Designing a nanobody against a DUF3558 protein

A phenylalanine sits on a strand of the target, a DUF3558 domain-containing protein from Mycobacteroides, offering an aromatic ring in a site that also holds tyrosines, leucines and polar loops. All structures and binding effects described here come from computation, not measurement.

Target: MKIFHHIALMSAVALTVVGCGGNTVSGDAITATNTARAGHDTATSSSPTVTNTLPGPHPPPNQNSDGTTFDPCLAYSAAELSKWGLDPATVKDIGATTTLQRGCSWQGDGWYVQQLVINRSISEYLDTNNYPDAKPVAIAGLQGSTHRLGQSGTAFCSAQIPSQRAVVATLVSLDRPSAQKAIGDACTKAIEIATDTVPKLPK

Starting nanobody: QVQLVESGGGLVQAGGSLRLSCAASGFSIEFAFSAWYRQAPGKEREWVAAIFGFGGWAKYADSVKGRFTISRDNAKNTVYLQMNSLKPEDTAVYYCYVYDALPYWGQGTQVTVSA

This is the structural model for those sequences.
Amino acid sequence: MKIFHHIALMSAVALTVVGCGGNTVSGDAITATNTARAGHDTATSSSPTVTNTLPGPHPPPNQNSDGTTFDPCLAYSAAELSKWGLDPATVKDIGATTTLQRGCSWQGDGWYVQQLVINRSISEYLDTNNYPDAKPVAIAGLQGSTHRLGQSGTAFCSAQIPSQRAVVATLVSLDRPSAQKAIGDACTKAIEIATDTVPKLPK
Amino acid sequence: QVQLVESGGGLVQAGGSLRLSCAASGFSIEFAFSAWYRQAPGKEREWVAAIFGFGGWAKYADSVKGRFTISRDNAKNTVYLQMNSLKPEDTAVYYCYVYDALPYWGQGTQVTVSA
């Protein structure tokens, strides 16, 4: 006898058909700005900080992730990522592997960050039935939240900030003891990155 | 659409072994927090084991340390729970949990350990 379990089926989001043309992600346009030097350099030959170049297709938002125009994959320069201790070359596009959310991940030495866009609310992330250790937290003037997972202690944290009709979630995982020693608490890093993200959010 | 499908449960004698599998579809587990929970009849659901991120470090409930091992195969998009030295008190429905900014639960697989 085959064991059939009832799976709580979340309503599958209908396929969003995006025609060719105007909603193409501007990855190439962003990389094209790499040939133009910022401003009016007179005495220096410094190259501008290279923005991230995504390694493959950058799918458009869908009905699960179109609640904000903010795009984590296009929001940061290499210098900004390096400031947090992340390697820009490790970028992966989460939207290429799922239709449930969009965003990107980057790795540091023994740790990583994901920043994701999801059409949810902060109140959903404050539901202690799903997130027993959820805490409201003000992040650069926005009403956000943090939570950990399971028995992760300080090794995992997700920090959420609202953006239009969506949440921008910054997930930090400290995978190696060296990263845990260097960073201490994943929430500190998640809040740091989320704080720096707030000025980039659409009005 | 996302699915988590557990398999590998069944009836086993005390001292025996089982390997549970949780196959994920619709997203990659590479970036996810993954865990196993269990629920015995009349009891609350309890955490058993968890595995994190790229580094894959694991934590265990005290009741299963040294007997259970959680692991992950990113190529198969599957989380495993190897259960050794099984005891009657390990009898429960075992649930896969995966979190990647959204929580997902599997349907559960029954493990029954006879004396």

Each trial edits the parent sequence, meaning the best binder so far.

Trial 1 sets S28L and G53W against the parent sequence, and predicted binding is a tie. In CDR1, Leu28 rests on target Thr97 just as serine does. In CDR2, Trp53 turns a glancing contact into packing against target Tyr112, Phe156 and Ser173. The contacts do not explain why this brings no gain, and neither edit is kept.

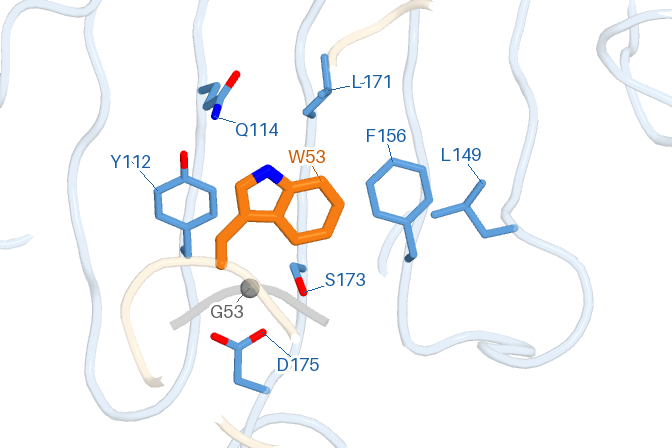
G53W near target Tyr112, Phe156 and Ser173, with the old side chain gray, the new orange and target residues blue. In every panel, a dashed line is a polar contact in that particular model; some don't hold up in repeat predictions, and the text doesn't count them.

In trial 2, what happens to predicted binding with D100Y and L102P is that it stays put. In CDR3, Tyr100 trades aspartate's hydrogen bonds to target Gln101 and Gln114 for packing on target Ile94 and Gln101. Binder Pro102 keeps target Arg120 but loses Ile118, and the binder shifts. Gains and losses may cancel, and the parent sequence stands.

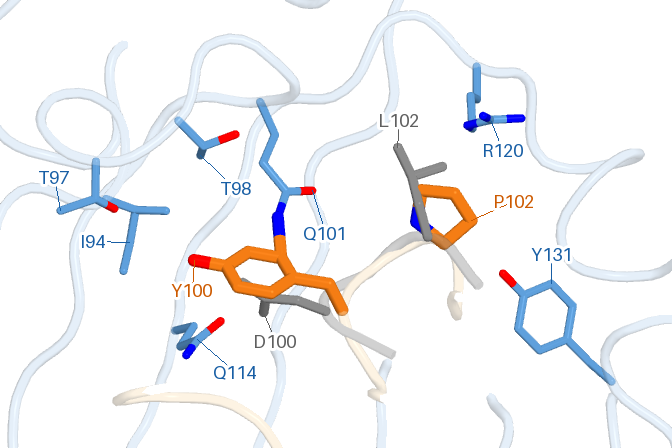
D100Y and L102P with target Ile94, Gln101, Gln114 and Arg120.

In trial 3, computed binding with S28H, F31V, F33S and A101W worsens. The binder's Phe31 lies against target Lys92, Ile94, Ser105 and Gln114, whereas valine retains only a backbone hydrogen bond to the last. Binder Trp101 adds packing on target Gln101 and Leu116. The missing ring at 31 may outweigh that addition, though no edit is isolated. All are dropped.

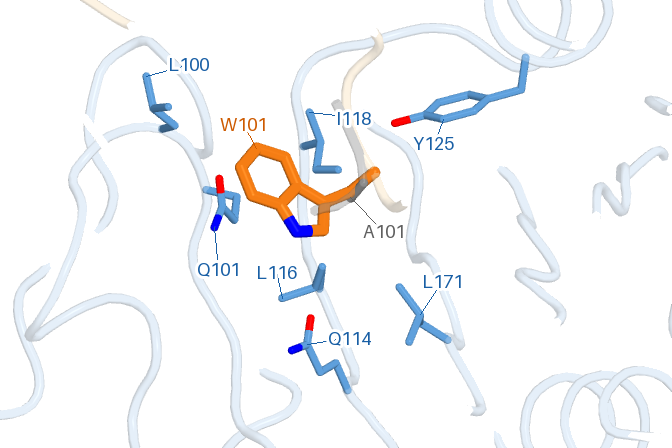
A101W with target Gln101, Leu116 and Tyr125.

In trial 4, the binder bearing F52I, G55E, Y99F and D100F is predicted to engage the target more tightly than the parent sequence does. Its Ile52 moves from target Ser152 to Phe156, and its Glu55 forms a salt bridge with target Arg176. Binder Phe99 gives up a hydrogen bond to target His147 but adds Leu171 to its packing. Binder Phe100 replaces aspartate's side-chain hydrogen bonds with contact across target Ile94, Thr98, Leu100 and Gln101. Nonpolar burial and charge pairing may both contribute. All four edits carry forward.

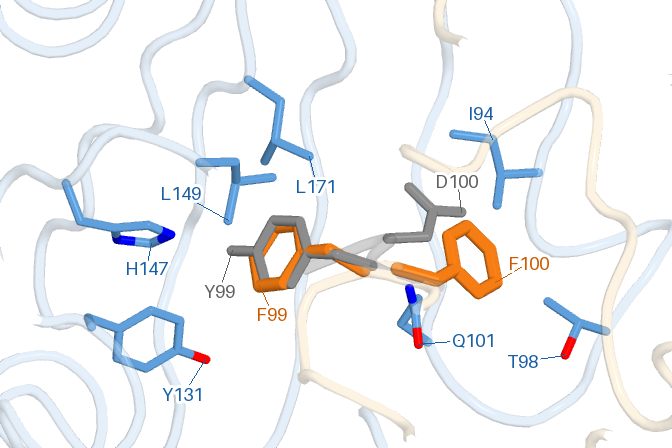
Y99F and D100F with target Ile94, Gln101, Tyr131, His147 and Leu171.

Under F31W, I52Y, W57Y and F100V, in trial 5, the interface is expected to become much weaker. Binder Val100 only grazes the target, and binder Tyr52 loses target Phe156. The nanobody shifts, breaking the salt bridge from its Glu30 to target Lys92. Valine is probably too short to stand in for the ring, although the other edits may share the cost. None is kept.

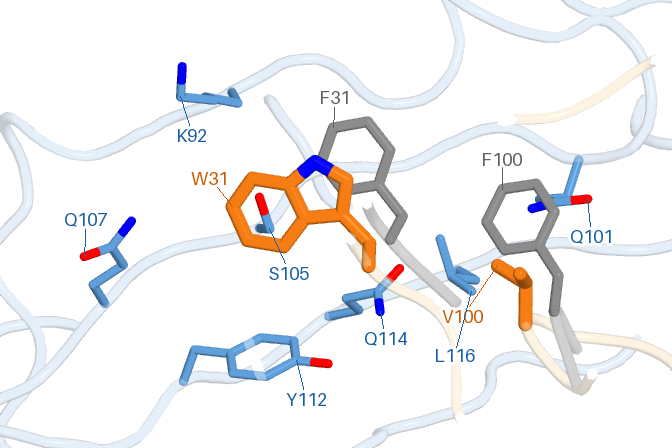
F31W and F100V with target Lys92, Gln101, Tyr112 and Gln114.

Trial 6 compares E30Y, F31S, F54V and K59T with the parent sequence, and the parent has a large predicted advantage. Binder Tyr30 touches target Lys92 but cannot pair with its charge as glutamate does. Binder Ser31 loses the packing on target Lys92 and Ile94, and the shorter Thr59 of the binder no longer reaches target Gln151. These losses plausibly add up, and the edits are discarded.

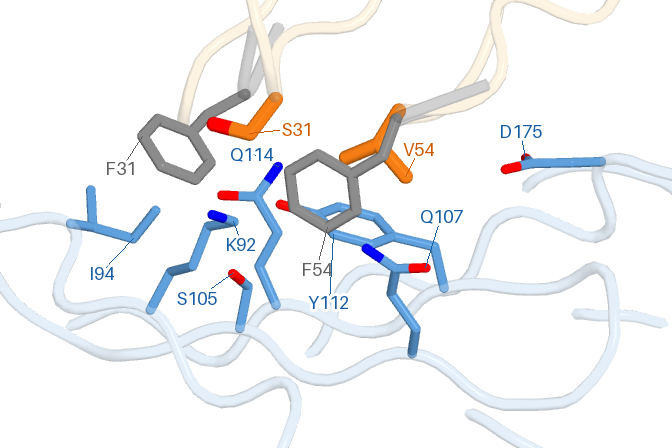
F31S and F54V with target Lys92, Ile94, Gln107 and Tyr112.

In trial 7, what P103A does to modelled binding is leave it about where it is. Alanine keeps proline's contacts with target Asn130 and Tyr131 and adds a backbone hydrogen bond to the latter, perhaps through the amide hydrogen that proline lacks. However, the binder shifts and loses its salt bridge to target Lys92 and a hydrogen bond to target Gln151, which may offset the gain. The parent sequence is unchanged.

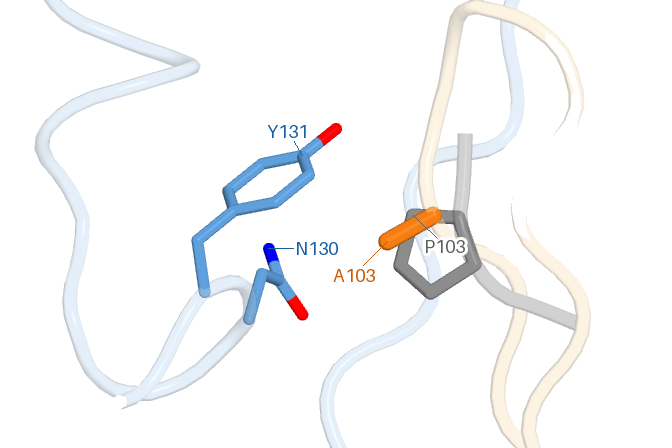
P103A with target Asn130 and Tyr131.

In trial 8, predicted binding with S28A, F99I, F100Y and L102S worsens sharply. Binder Phe99 nestles among target Tyr131, His147, Leu149, Phe156 and Leu171, of which isoleucine reaches only the first. Binder Tyr100 loses target Ile94 and Leu100, while binder Ser102 exchanges packing for a hydrogen bond to target Arg120. Thinner hydrophobic contact along CDR3 is the likely cause, and the edits are dropped.

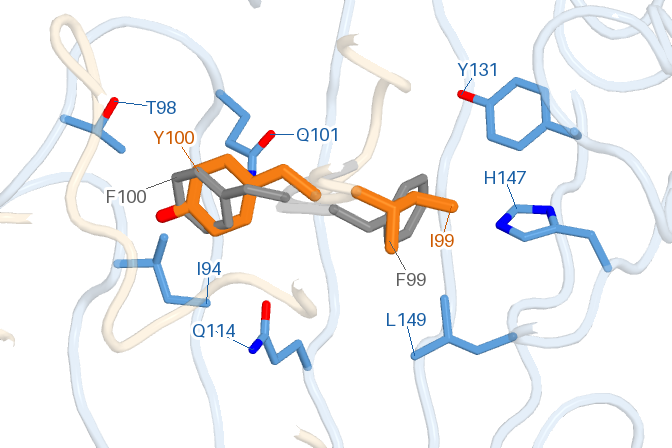
F100Y and F99I with target Ile94, Gln101, Tyr131 and His147.

In trial 9, the binder bearing G26N, F31L, W57H and L102F is computed to hold the target less tightly than the parent sequence does. Its Leu31 keeps a backbone hydrogen bond but lets go of target Lys92 and Ile94, and its His57 loses target Ala155. Binder Phe102 leaves target Ile118 for Glu124 and Tyr125. The smaller side chains at 31 and 57 may cover too little surface. The parent sequence stays.

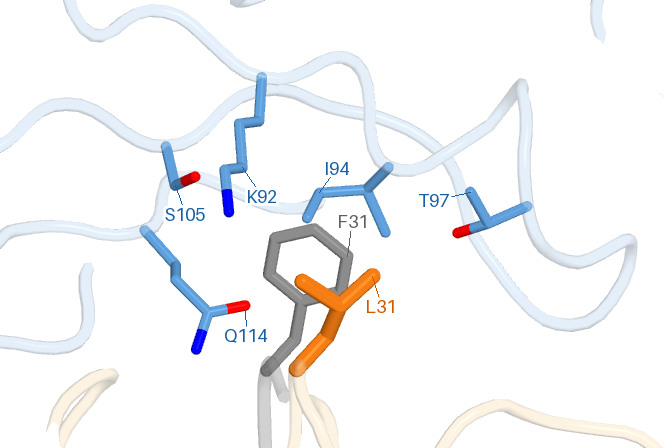
F31L with target Lys92, Ile94 and Gln114.

Under F33D, in trial 10, the interface is predicted to become stronger. Phenylalanine here leans on target Leu149, whereas aspartate lies against target Phe156 and hydrogen bonds to target Ser173. The binder resettles, bringing its Ala35 onto target Leu149 and its framework Trp47 onto target Gly150 and Ser152, while its Lys59 releases target Gln151. This lone edit earns the credit, probably through both the new bond and the room freed by removing the ring. It joins the parent sequence.

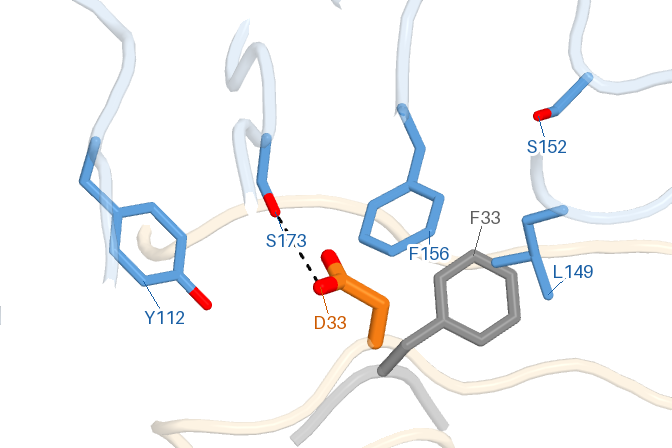
F33D with target Leu149, Phe156 and Ser173.

Trial 11 sets I52L and F100S against the parent sequence, and predicted binding strongly favors the parent. Binder Ile52 by now touches target Leu149, Ala155, Phe156 and Ser173, but leucine, branched differently, keeps only the alanine. Binder Ser100 hydrogen bonds to target Gln101 while abandoning the packing on target Ile94, Thr98 and Leu116. A polar contact seems poor compensation for so much nonpolar surface. Neither edit is retained.

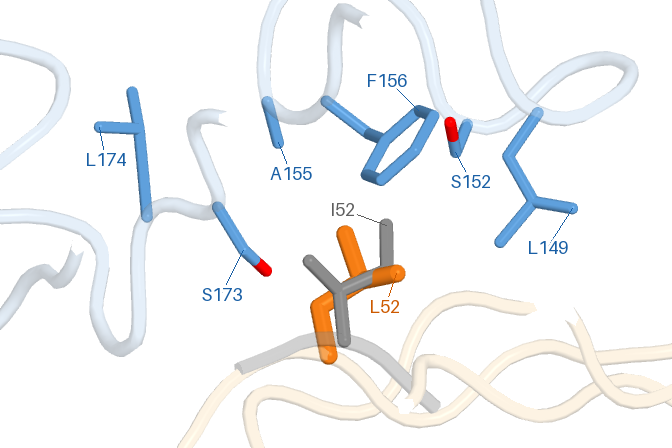
I52L with target Leu149, Ala155, Phe156 and Ser173.

In trial 12, what happens to computed binding with G53F and P103K is that it falls steeply. In the parent, Gly53 lightly brushes target Tyr112 and Ser173, and the binder's Pro103 rests on target Asn130 and Tyr131. The variant cannot be placed reliably, so it offers no contacts to explain the fall. Crowding at 53 is possible but doubtful, since the starting binder tolerates tryptophan there. Both edits are dropped.

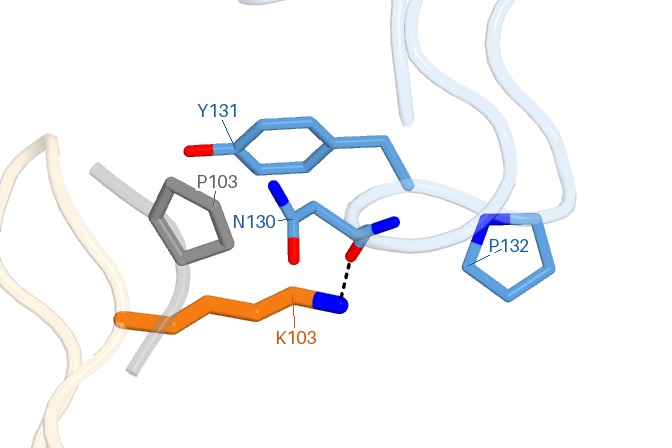
P103K with target Asn130, Tyr131 and Pro132.

In trial 13, modelled binding with F54Y, E55D, Y97F and A101P worsens greatly. The parent's Glu55 pairs with target Arg176, and its Ala101 makes a backbone hydrogen bond to target Tyr125. A shorter acid could strain the first and proline could disrupt the second, but the variant's placement is too uncertain to tell. The parent sequence stands.

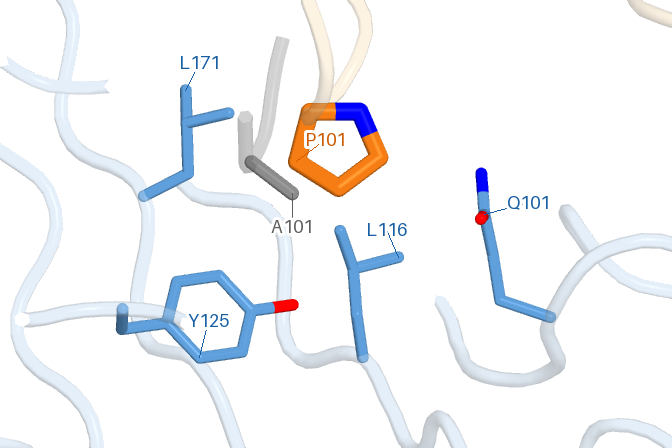
A101P with target Gln101, Leu116 and Tyr125.

In trial 14, the binder bearing F54L and P103A is expected to grip the target more tightly than the parent sequence does. Its Leu54 preserves the contacts with target Tyr112 and Asp175 and adds Gln107. Its Ala103 again bonds through the backbone to target Tyr131. In the binder's framework, Tyr37 gains target Pro132, and Trp105 hydrogen bonds to the backbone of target Asn130. P103A alone ties in an earlier parent, so the gain could come from leucine, the combination or the changed background. Both edits carry forward.

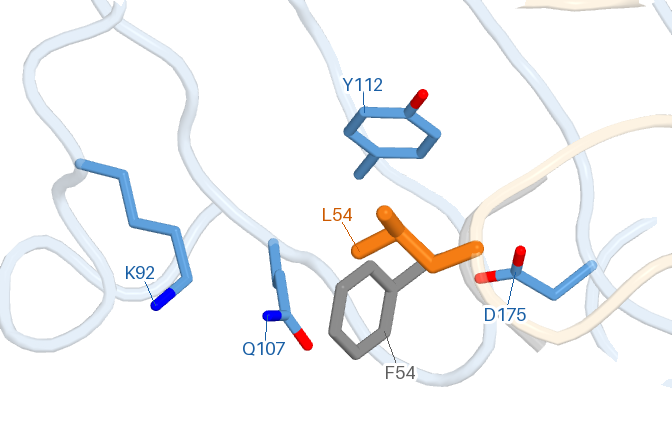
F54L with target Gln107, Tyr112 and Asp175.

Under D33V, L54W, W57M and A103Y, in trial 15, the modelled interface becomes far weaker. Binder Val33 cannot make aspartate's hydrogen bond to target Ser173. Binder Trp57 spreads over target Ala155, Leu174, Asp175, Arg176, Pro177 and Gln180, while methionine keeps only the aspartate and glutamine. Extra contacts from the new rings at 54 and 103 apparently fail to compensate, and the edits are discarded.

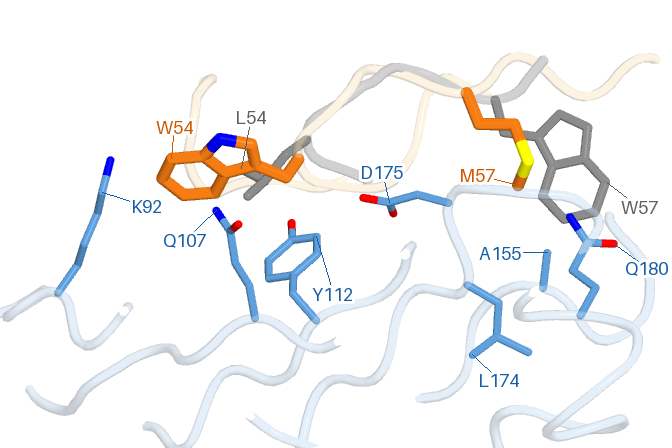
W57M and L54W with target Lys92, Tyr112, Asp175 and Gln180.

The best design is therefore that of trial 14, carrying F33D, F52I, F54L, G55E, Y99F, D100F and P103A. Its predicted binding is far better than the starting nanobody's, and its interface is modelled with confidence.

Final nanobody: QVQLVESGGGLVQAGGSLRLSCAASGFSIEFADSAWYRQAPGKEREWVAAIIGLEGWAKYADSVKGRFTISRDNAKNTVYLQMNSLKPEDTAVYYCYVFFALAYWGQGTQVTVSA

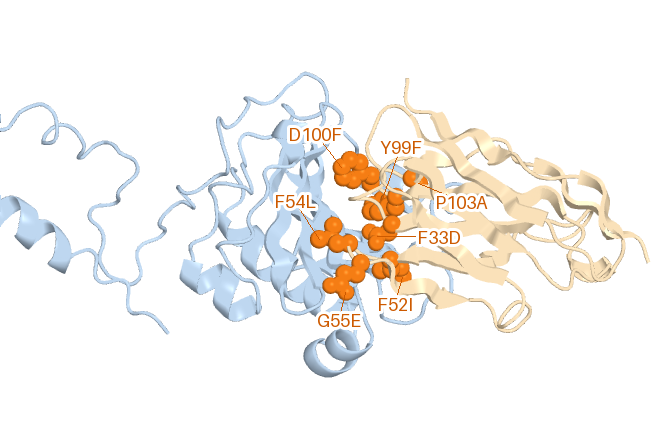
The final complex, with the target pale blue, the binder pale orange and side chains that differ from the start as orange spheres.

For this target, the predictions favor broad hydrophobic contact with a few well-placed polar groups. In CDR3, that means phenylalanine at 99 against target Tyr131, His147 and Phe156, and another at 100 against target Ile94 and Leu116, with alanines at 101 and 103 making backbone hydrogen bonds. In CDR1, they favor phenylalanine at 31 on target Lys92 and Ile94, and aspartate at 33 beside target Ser173, the only improvement traced to a single edit. In CDR2, they favor isoleucine at 52 on target Phe156, leucine at 54 on target Tyr112, glutamate at 55 facing target Arg176, and a broad tryptophan at 57.

The predictions disfavor designs that shrink the binder's rings at 31, 57, 99 or 100, or reshape its Ile52, though each of those warnings rests on grouped edits. They also give no support to adding bulk for its own sake, since a larger side chain can gain contacts without improving computed binding.